Minibinder variants against an Actinomycetota antibiotic biosynthesis monooxygenase

Target monooxygenase: MNHLRIAKYDVLKGTSKEVAEVAVGPGGILDIYRSMPGFQAYSLLEIDAITVMGITAWETHEEAEAATRAAAEWVATHLEGRIHRTSNEIGDSLFWEGVMSK

Starting binder, 86 residues: SEAEVKAQLKELAGSKSPEELIEKLRDKAPDKILDEIARILENNGDDVLEAMQAVAESDVPLEEVLEPFNDNVKKVVRRVVSTLAN

Structure prediction before any mutation:
């Protein structure tokens, strides 16, 4: 079963692409997620040039909650004043159809 | 300073049109960012101006002032305030 954490952010400085570069670069949140129990997947969506949405998938609801706290802590230390979280949801997949390539 | 940001925000809120607002921002943000703002203003211009005026006139936190506005209005106003604060 997949437990997805979905968070949306406004980009207050720079661009969505620049946020993505920080997220996957040295000291980025990607490496933190990879080290956490139950990690399954991570994607950062460019909704537009000043809006991003992060999606992570976890084995348990509790692991998705831990990811939420880790992300908030990482943002506070690495992206303070650069992004603003506008929503955060954790949901269980009622079904999953398809395979994400590449 | 906060006083300077509010003064500039009040000046921007006095714009007579979305085009005038964008022209006032021309030298404060990259074209890519202004294009995104202009796209939002096409359907939200009056509400954006109203929200900016409300923020400029208020002593309460930004997010509290913005609460009754839609997500696109909030996005633009947050970005403008951040831009003016730098």
């Amino acid at each position: 079963m997949n437990h997805l954490r979905i968070a949306k952010y406004d980009v207050l400085k720079g661009t969505s692409k620049e946020v993505a570069e920080v997220a996957v670069g040295p000291g980025g949140i990607l490496d933190i997620y990879r080290s956490m129990p139950g990690f399954q997947a991570y994607s950062l969506l460019e909704i537009d040039a000043i809006t991003v949405m992060g999606i992570t998938a976890w084995e348990t609801h509790e692991e998705a909650e831990a990811a939420t706290r880790a992300a908030a802590e990482w943002v506070a230390t690495h992206l303070e004043g650069r992004i603003h979280r506008t929503s955060n949801e954790i949901g269980d997949s009622l079904f999953w159809e398809g395979v994400m390539s590449k | 300073s906060e006083a300077e940001v509010k003064a500039q925000l009040k000046e921007l809120a006095g714009s007579k049109s979305p085009e005038e607002l964008i022209e006032k921002l021309r030298d404060k943000a990259p074209d890519k960012i202004l294009d995104e703002i202009a796209r939002i203003l096409e359907n939200n211009g009056d509400d954006v101006l109203e929200a900016m005026q409300a923020v400029a006139e208020s002593d309460v936190p930004l997010e509290e002032v913005l609460e009754p506005f839609n997500d696109n209005v909030k996005k633009v106003v947050r970005r403008v305030v951040s831009t003016l604060a730098n």

The target site includes a strand and loop running from Asp10 to Thr15, the helical Lys17, a stretch from Glu46 to Thr51 with the nonpolar Ala49 and Ile50 in its loop, and a strand bearing His84. The binder faces it mainly with helices 3 and 5. All structures and outcomes here are computed predictions, not experimental results. Each candidate is made from, and compared with, the working design, meaning the best so far.

1. Where does p.Lys75Leu land relative to the working design? Prediction: Far below it. In helix 5, binder Lys75 forms a salt bridge with target Asp48, hydrogen-bonds to Thr51 and rests against Asp10 and Ile50. The candidate cannot be placed reliably on the target, probably because leucine makes neither polar interaction.

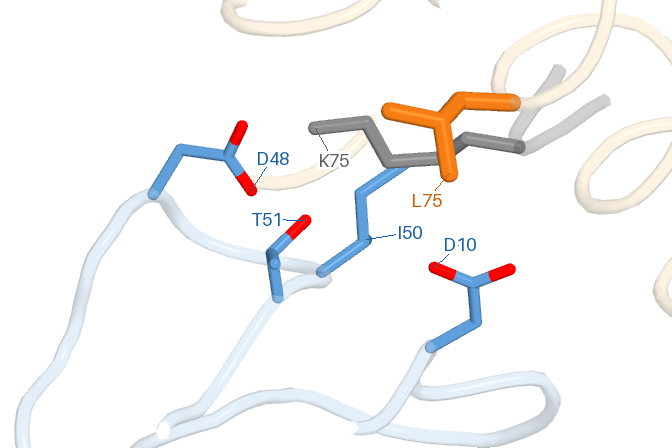
Binder p.Lys75Leu, with the old side chain gray, the new one orange, and target Asp10, Asp48, Ile50 and Thr51 blue. Dashes in these pictures mark polar contacts in a single prediction; some don't hold up in repeat predictions, and the text doesn't count them.

2. Should a candidate with p.Ile33Val, p.Glu36Asp and p.Arg79Pro be expected to bind worse than the working design? Prediction: Yes, far worse. Binder Ile33 and Glu36, in helix 3, lie against target Ile50, while binder Arg79, in helix 5, hydrogen-bonds to the target backbone at Val11, Leu12 and Gly14. No dependable complex emerges after the change. Proline cannot make those bonds and may distort the helix, though the three effects are not separated.

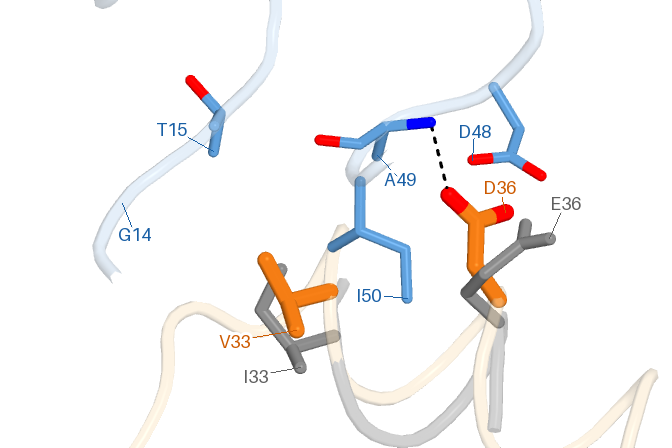
Binder p.Glu36Asp and p.Ile33Val, with target Gly14, Thr15, Asp48, Ala49 and Ile50.

3. Rank p.Lys75Tyr, p.Arg78Tyr and p.Arg79Phe together against the working design: which is predicted to bind more strongly? Prediction: The working design, by far. Aromatic rings replace three positive side chains, including binder Arg78, which pairs with target Asp10 and leans on His84. The resulting binding mode is uncertain, plausibly because the rings cannot reproduce the salt bridges and backbone hydrogen bonds.

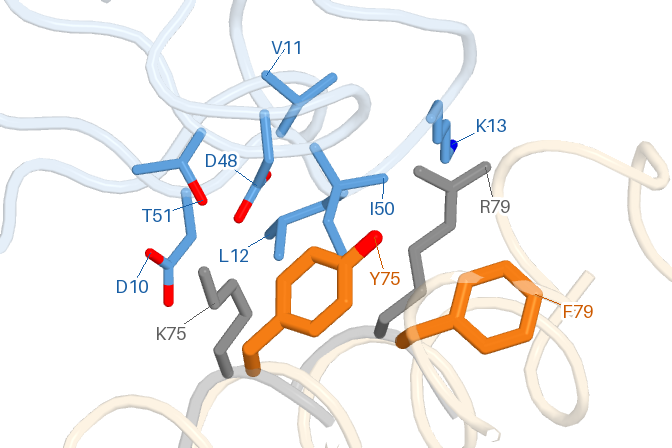
Binder p.Lys75Tyr and p.Arg79Phe, laid onto the earlier design's pose, with target Asp10 to Lys13, Asp48, Ile50 and Thr51.

4. Is the computed effect of p.Ile33Val on affinity positive, negative or null? Prediction: Strongly positive. Valine, one carbon smaller, keeps isoleucine's contact with target Ile50. Binder Pro30 now meets target Thr15, while binder Lys32 draws away from target Ala49 and the like-charged Lys17. The smaller side chain may let helix 3 settle more comfortably. This candidate becomes the working design.

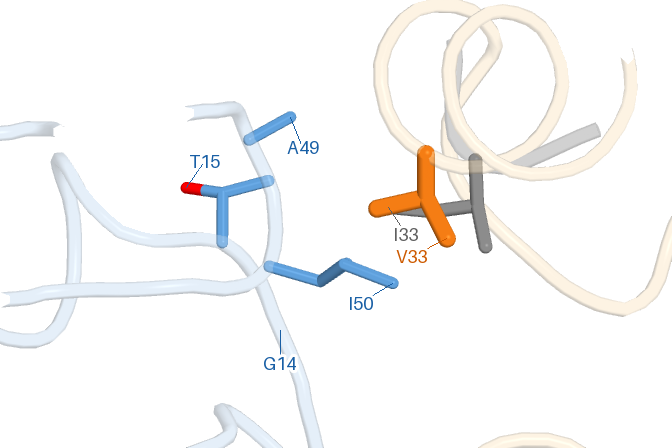
Binder p.Ile33Val, with target Gly14, Thr15, Ala49 and Ile50.

5. If p.Arg79Trp is made, would you expect a stronger or weaker binder? Prediction: Much weaker. Tryptophan still touches target Leu12 but loses arginine's backbone hydrogen bonds and its contact with Lys13. Binder Pro30 also leaves target Thr15. Bulk appears to be no substitute for arginine's flexible reach and hydrogen-bond donors.

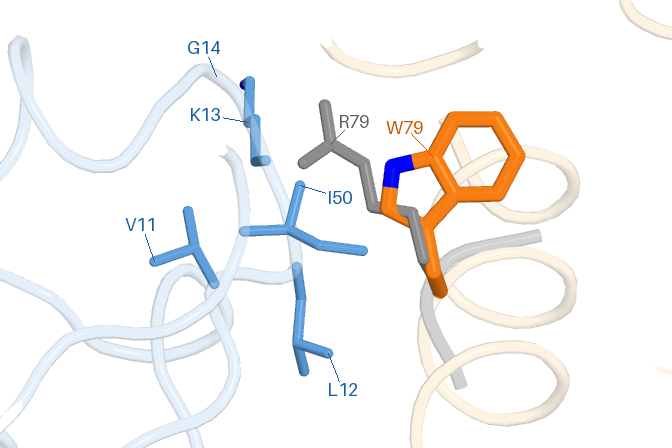
Binder p.Arg79Trp, with target Val11 to Gly14 and Ile50.

6. Is a candidate with p.Val33Phe, p.Arg78Thr and p.Ser82Gln modelled as a tighter or looser binder than the working design? Prediction: Far looser. Beforehand, binder Val33 meets target Ile50, Arg78 pairs with target Asp10, and Ser82 hydrogen-bonds to the backbone of target Leu12. Afterwards, the binder has no trustworthy placement. Crowding by phenylalanine, the lost charge and glutamine's extra length could each contribute.

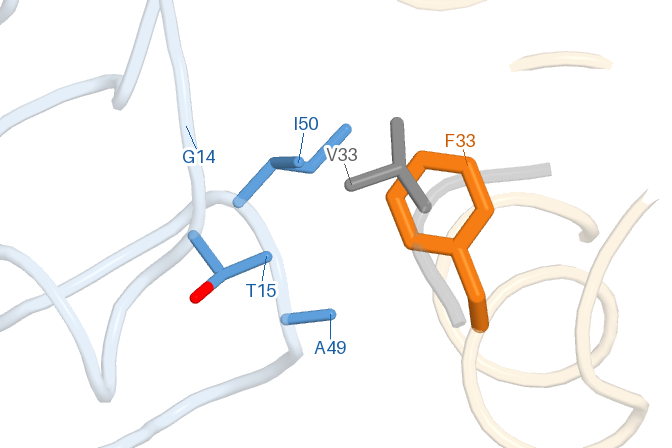
Binder p.Val33Phe, with target Gly14, Thr15, Ala49 and Ile50.

7. Where does the combination of p.Glu63Gln, p.Arg79Asn and p.Ser82His land relative to the working design? Prediction: Far below it. In binder helix 4, Gln63 only grazes target His84, where glutamate sits snugly. Of arginine's backbone bonds, the shorter Asn79 keeps just that to target Val11. Binder His82 touches target Leu12, Lys13 and Gly81 but lacks serine's hydrogen bond. The added packing seemingly cannot repay the lost bonds.

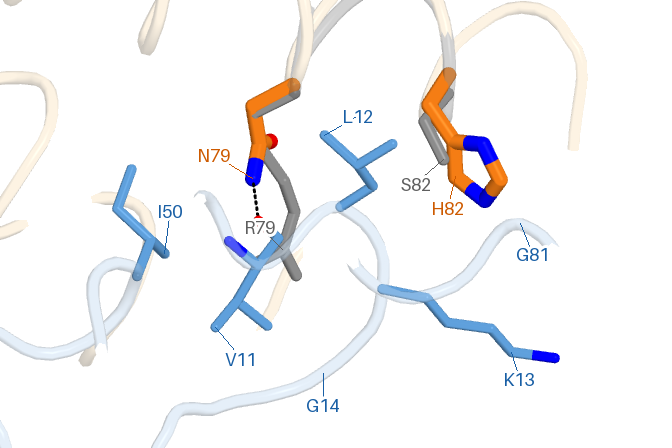
Binder p.Arg79Asn and p.Ser82His, with target Val11 to Gly14, Ile50 and Gly81.

8. Should p.Arg79Glu be expected to bind worse than the working design? Prediction: Yes, far worse. Arginine donates hydrogen bonds to the target backbone, whereas negatively charged glutamate offers only acceptors. That mismatch may explain why no convincing complex is found.

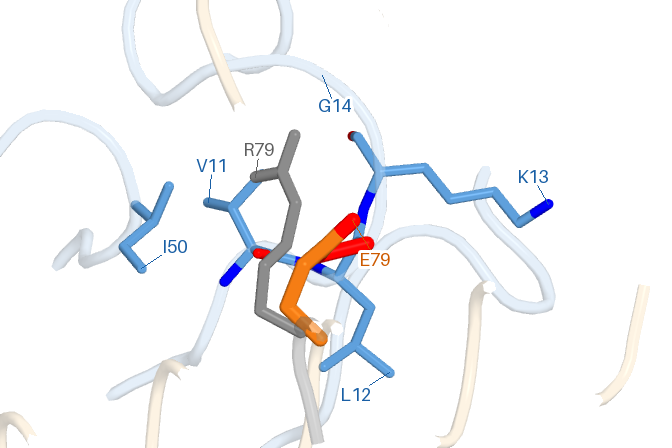
Binder p.Arg79Glu, with target Val11 to Gly14 and Ile50.

9. Rank p.Lys32Glu against the working design: which is predicted to bind more strongly? Prediction: The candidate appears stronger. In helix 3, binder Lys32 only brushes target Ala49. Glutamate sits against target Thr15 and Ala49 and forms a salt bridge with Lys17. These gains apparently outweigh its closeness to the target's negative Glu46. The mutation joins the working design.

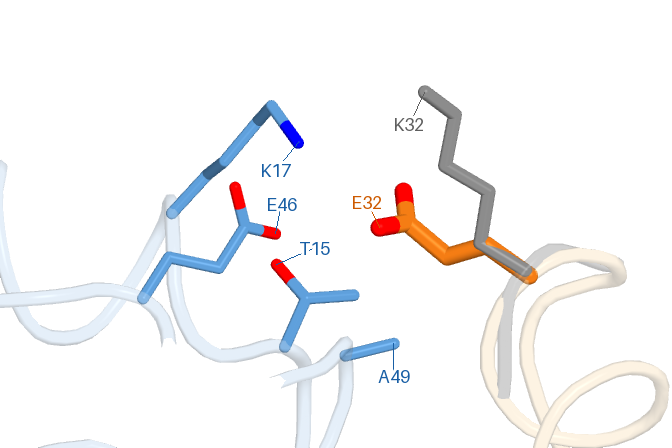
Binder p.Lys32Glu, with target Thr15, Lys17, Glu46 and Ala49.

10. Is the computed effect of p.Arg79Met on affinity positive, negative or null? Prediction: Strongly negative. Methionine is long and flexible like arginine and still reaches target Leu12, but the backbone hydrogen bonds and Lys13 contact disappear. This suggests that arginine's guanidinium tip matters, beyond its length.

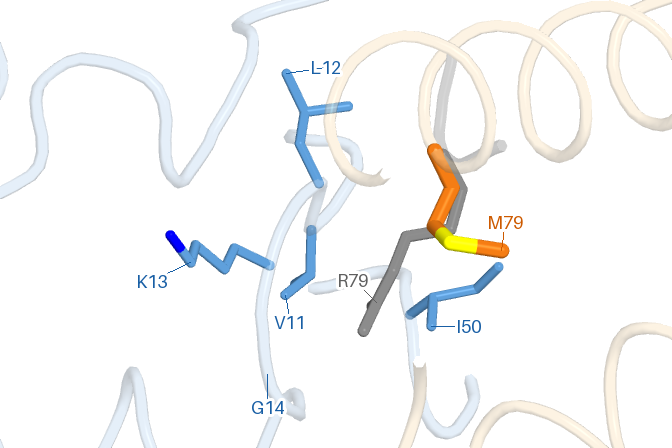
Binder p.Arg79Met, with target Val11 to Gly14 and Ile50.

11. If p.Glu36Val, p.Ala54Glu and p.Asn72Glu are made, would you expect a stronger or weaker binder? Prediction: Stronger. Binder Val36 removes a negative charge beside target Asp48, keeps the contacts with Asp48 and Ile50, and adds Ala49. It is the likeliest contributor, since binder positions 54 and 72 make no lasting target contact, but its effect is not isolated. The gain comes although binder Glu32 loses its salt bridge and Pro30 eases off target Thr15. All three mutations are carried forward.

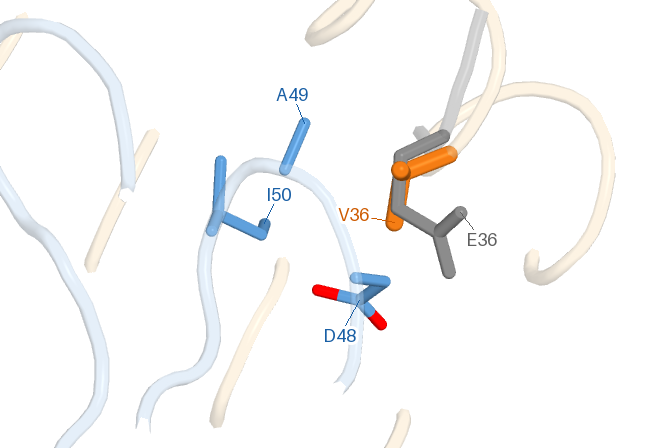
Binder p.Glu36Val, with target Asp48, Ala49 and Ile50.

12. Is a candidate with p.Glu32Asp, p.Val36Ile and p.Lys75Leu modelled as a tighter or looser binder than the working design? Prediction: Far looser. Binder Asp32 no longer reaches target Thr15, and Ile36 keeps valine's contacts. Binder Leu75 still lies against target Asp10 and Ile50, but the Asp48 salt bridge and Thr51 hydrogen bond are gone. Candidate 1 suggests that this loss is the main cost.

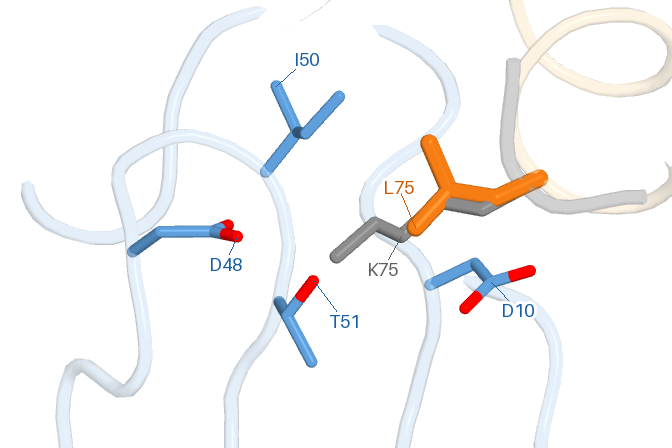
Binder p.Lys75Leu, with target Asp10, Asp48, Ile50 and Thr51.

13. Where does the combination of p.Val36Leu, p.Glu63Arg and p.Arg79Leu land relative to the working design? Prediction: Far below it. The mutations add bulk beside target Ala49, reverse a charge beside His84 and remove the donors that bond to the backbone around Leu12. The binder's position becomes uncertain. Judging from the single mutations at binder position 79, losing arginine could be enough.

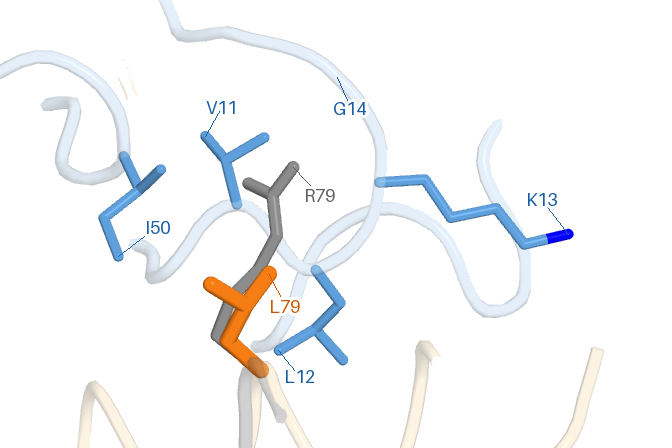
Binder p.Arg79Leu, with target Val11 to Gly14 and Ile50.

14. Should a candidate with p.Gly45Phe, p.Asp47Lys and p.Glu72Asp be expected to bind worse than the working design? Prediction: No, about the same. None of these binder positions, in helices 3 and 5, consistently touches the target before or after. Binder Asn86 loses its hydrogen bond and packing with target Lys13 at little apparent cost. The working design stays unchanged.

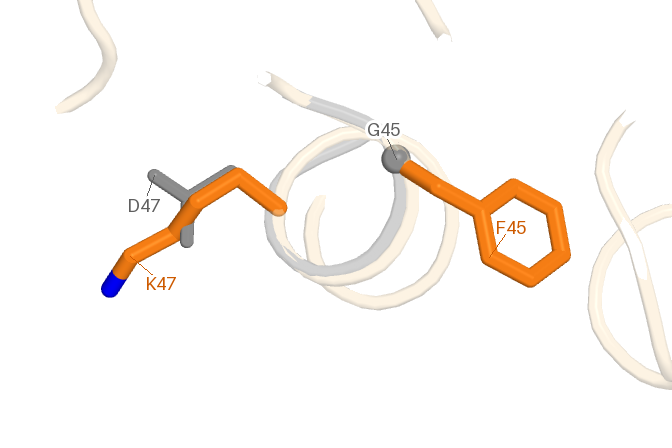
Binder p.Gly45Phe and p.Asp47Lys, with no target residue close enough to draw.

15. Rank p.Pro30Gln, p.Val33Trp and p.Lys75Ser together against the working design: which is predicted to bind more strongly? Prediction: The working design, by a wide margin. Binder Pro30, in a loop, only skims target Thr15, so the other mutations are likelier causes. Tryptophan may crowd target Ile50, and short, neutral serine cannot form lysine's salt bridge with target Asp48. There is no reliable complex in which to check either idea.

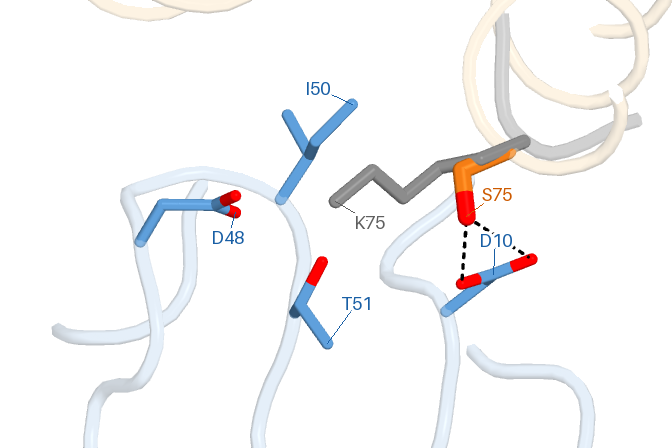
Binder p.Lys75Ser, with target Asp10, Asp48, Ile50 and Thr51.

16. Is the computed effect of p.Pro30Arg, p.Arg78Lys and p.Arg79Ile on affinity positive, negative or null? Prediction: Strongly negative. Binder Arg30 meets target Thr15 and gains a salt bridge with Glu18. However, binder Lys78 lacks arginine's bridge to target Asp10, Lys75 switches from target Asp48 to Asp10, and Val36 leaves target Ala49. Binder Ile79 touches target Leu12 and Ile50 without hydrogen-bonding. The new charge pair seems too little to offset these losses.

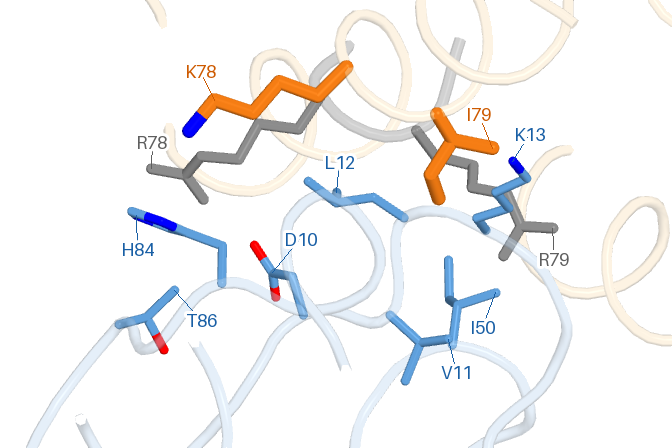
Binder p.Arg79Ile and p.Arg78Lys, with target Asp10 to Lys13, Ile50, His84 and Thr86.

The best design overall is candidate 11, carrying p.Lys32Glu, p.Ile33Val, p.Glu36Val, p.Ala54Glu and p.Asn72Glu. It is predicted to bind far better than the start, and its interface is modelled with confidence.

Final binder: SEAEVKAQLKELAGSKSPEELIEKLRDKAPDEVLDVIARILENNGDDVLEAMQEVAESDVPLEEVLEPFNDEVKKVVRRVVSTLAN

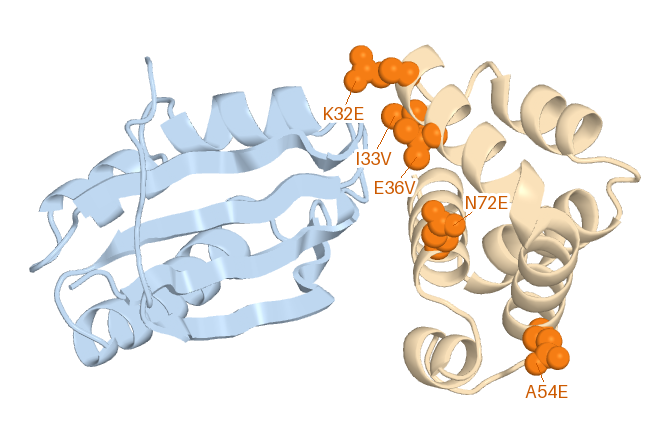
The whole final complex, with the target pale blue, the binder pale orange and side chains that differ from the start as orange spheres.

Against this target, the predictions favor long, positive side chains on binder helix 5: Lys75 to pair with target Asp48 and hydrogen-bond to Thr51, and Arg79 to engage the target backbone at Val11, Leu12 and Gly14. Binder Arg78, facing target Asp10, and the small hydrogen-bonding Ser82, facing target Leu12, also look worth keeping, though neither is mutated alone.

On binder helix 3, they favor compact valine at 33 against target Ile50, glutamate over lysine at 32 near target Thr15 and Ala49, and probably a small nonpolar residue at 36 instead of an acid beside target Asp48. They disfavor every replacement tried for binder Lys75 or Arg79, even those that preserve some packing. Large aromatics at binder position 33 may also be best avoided, although that evidence comes only from combined mutations.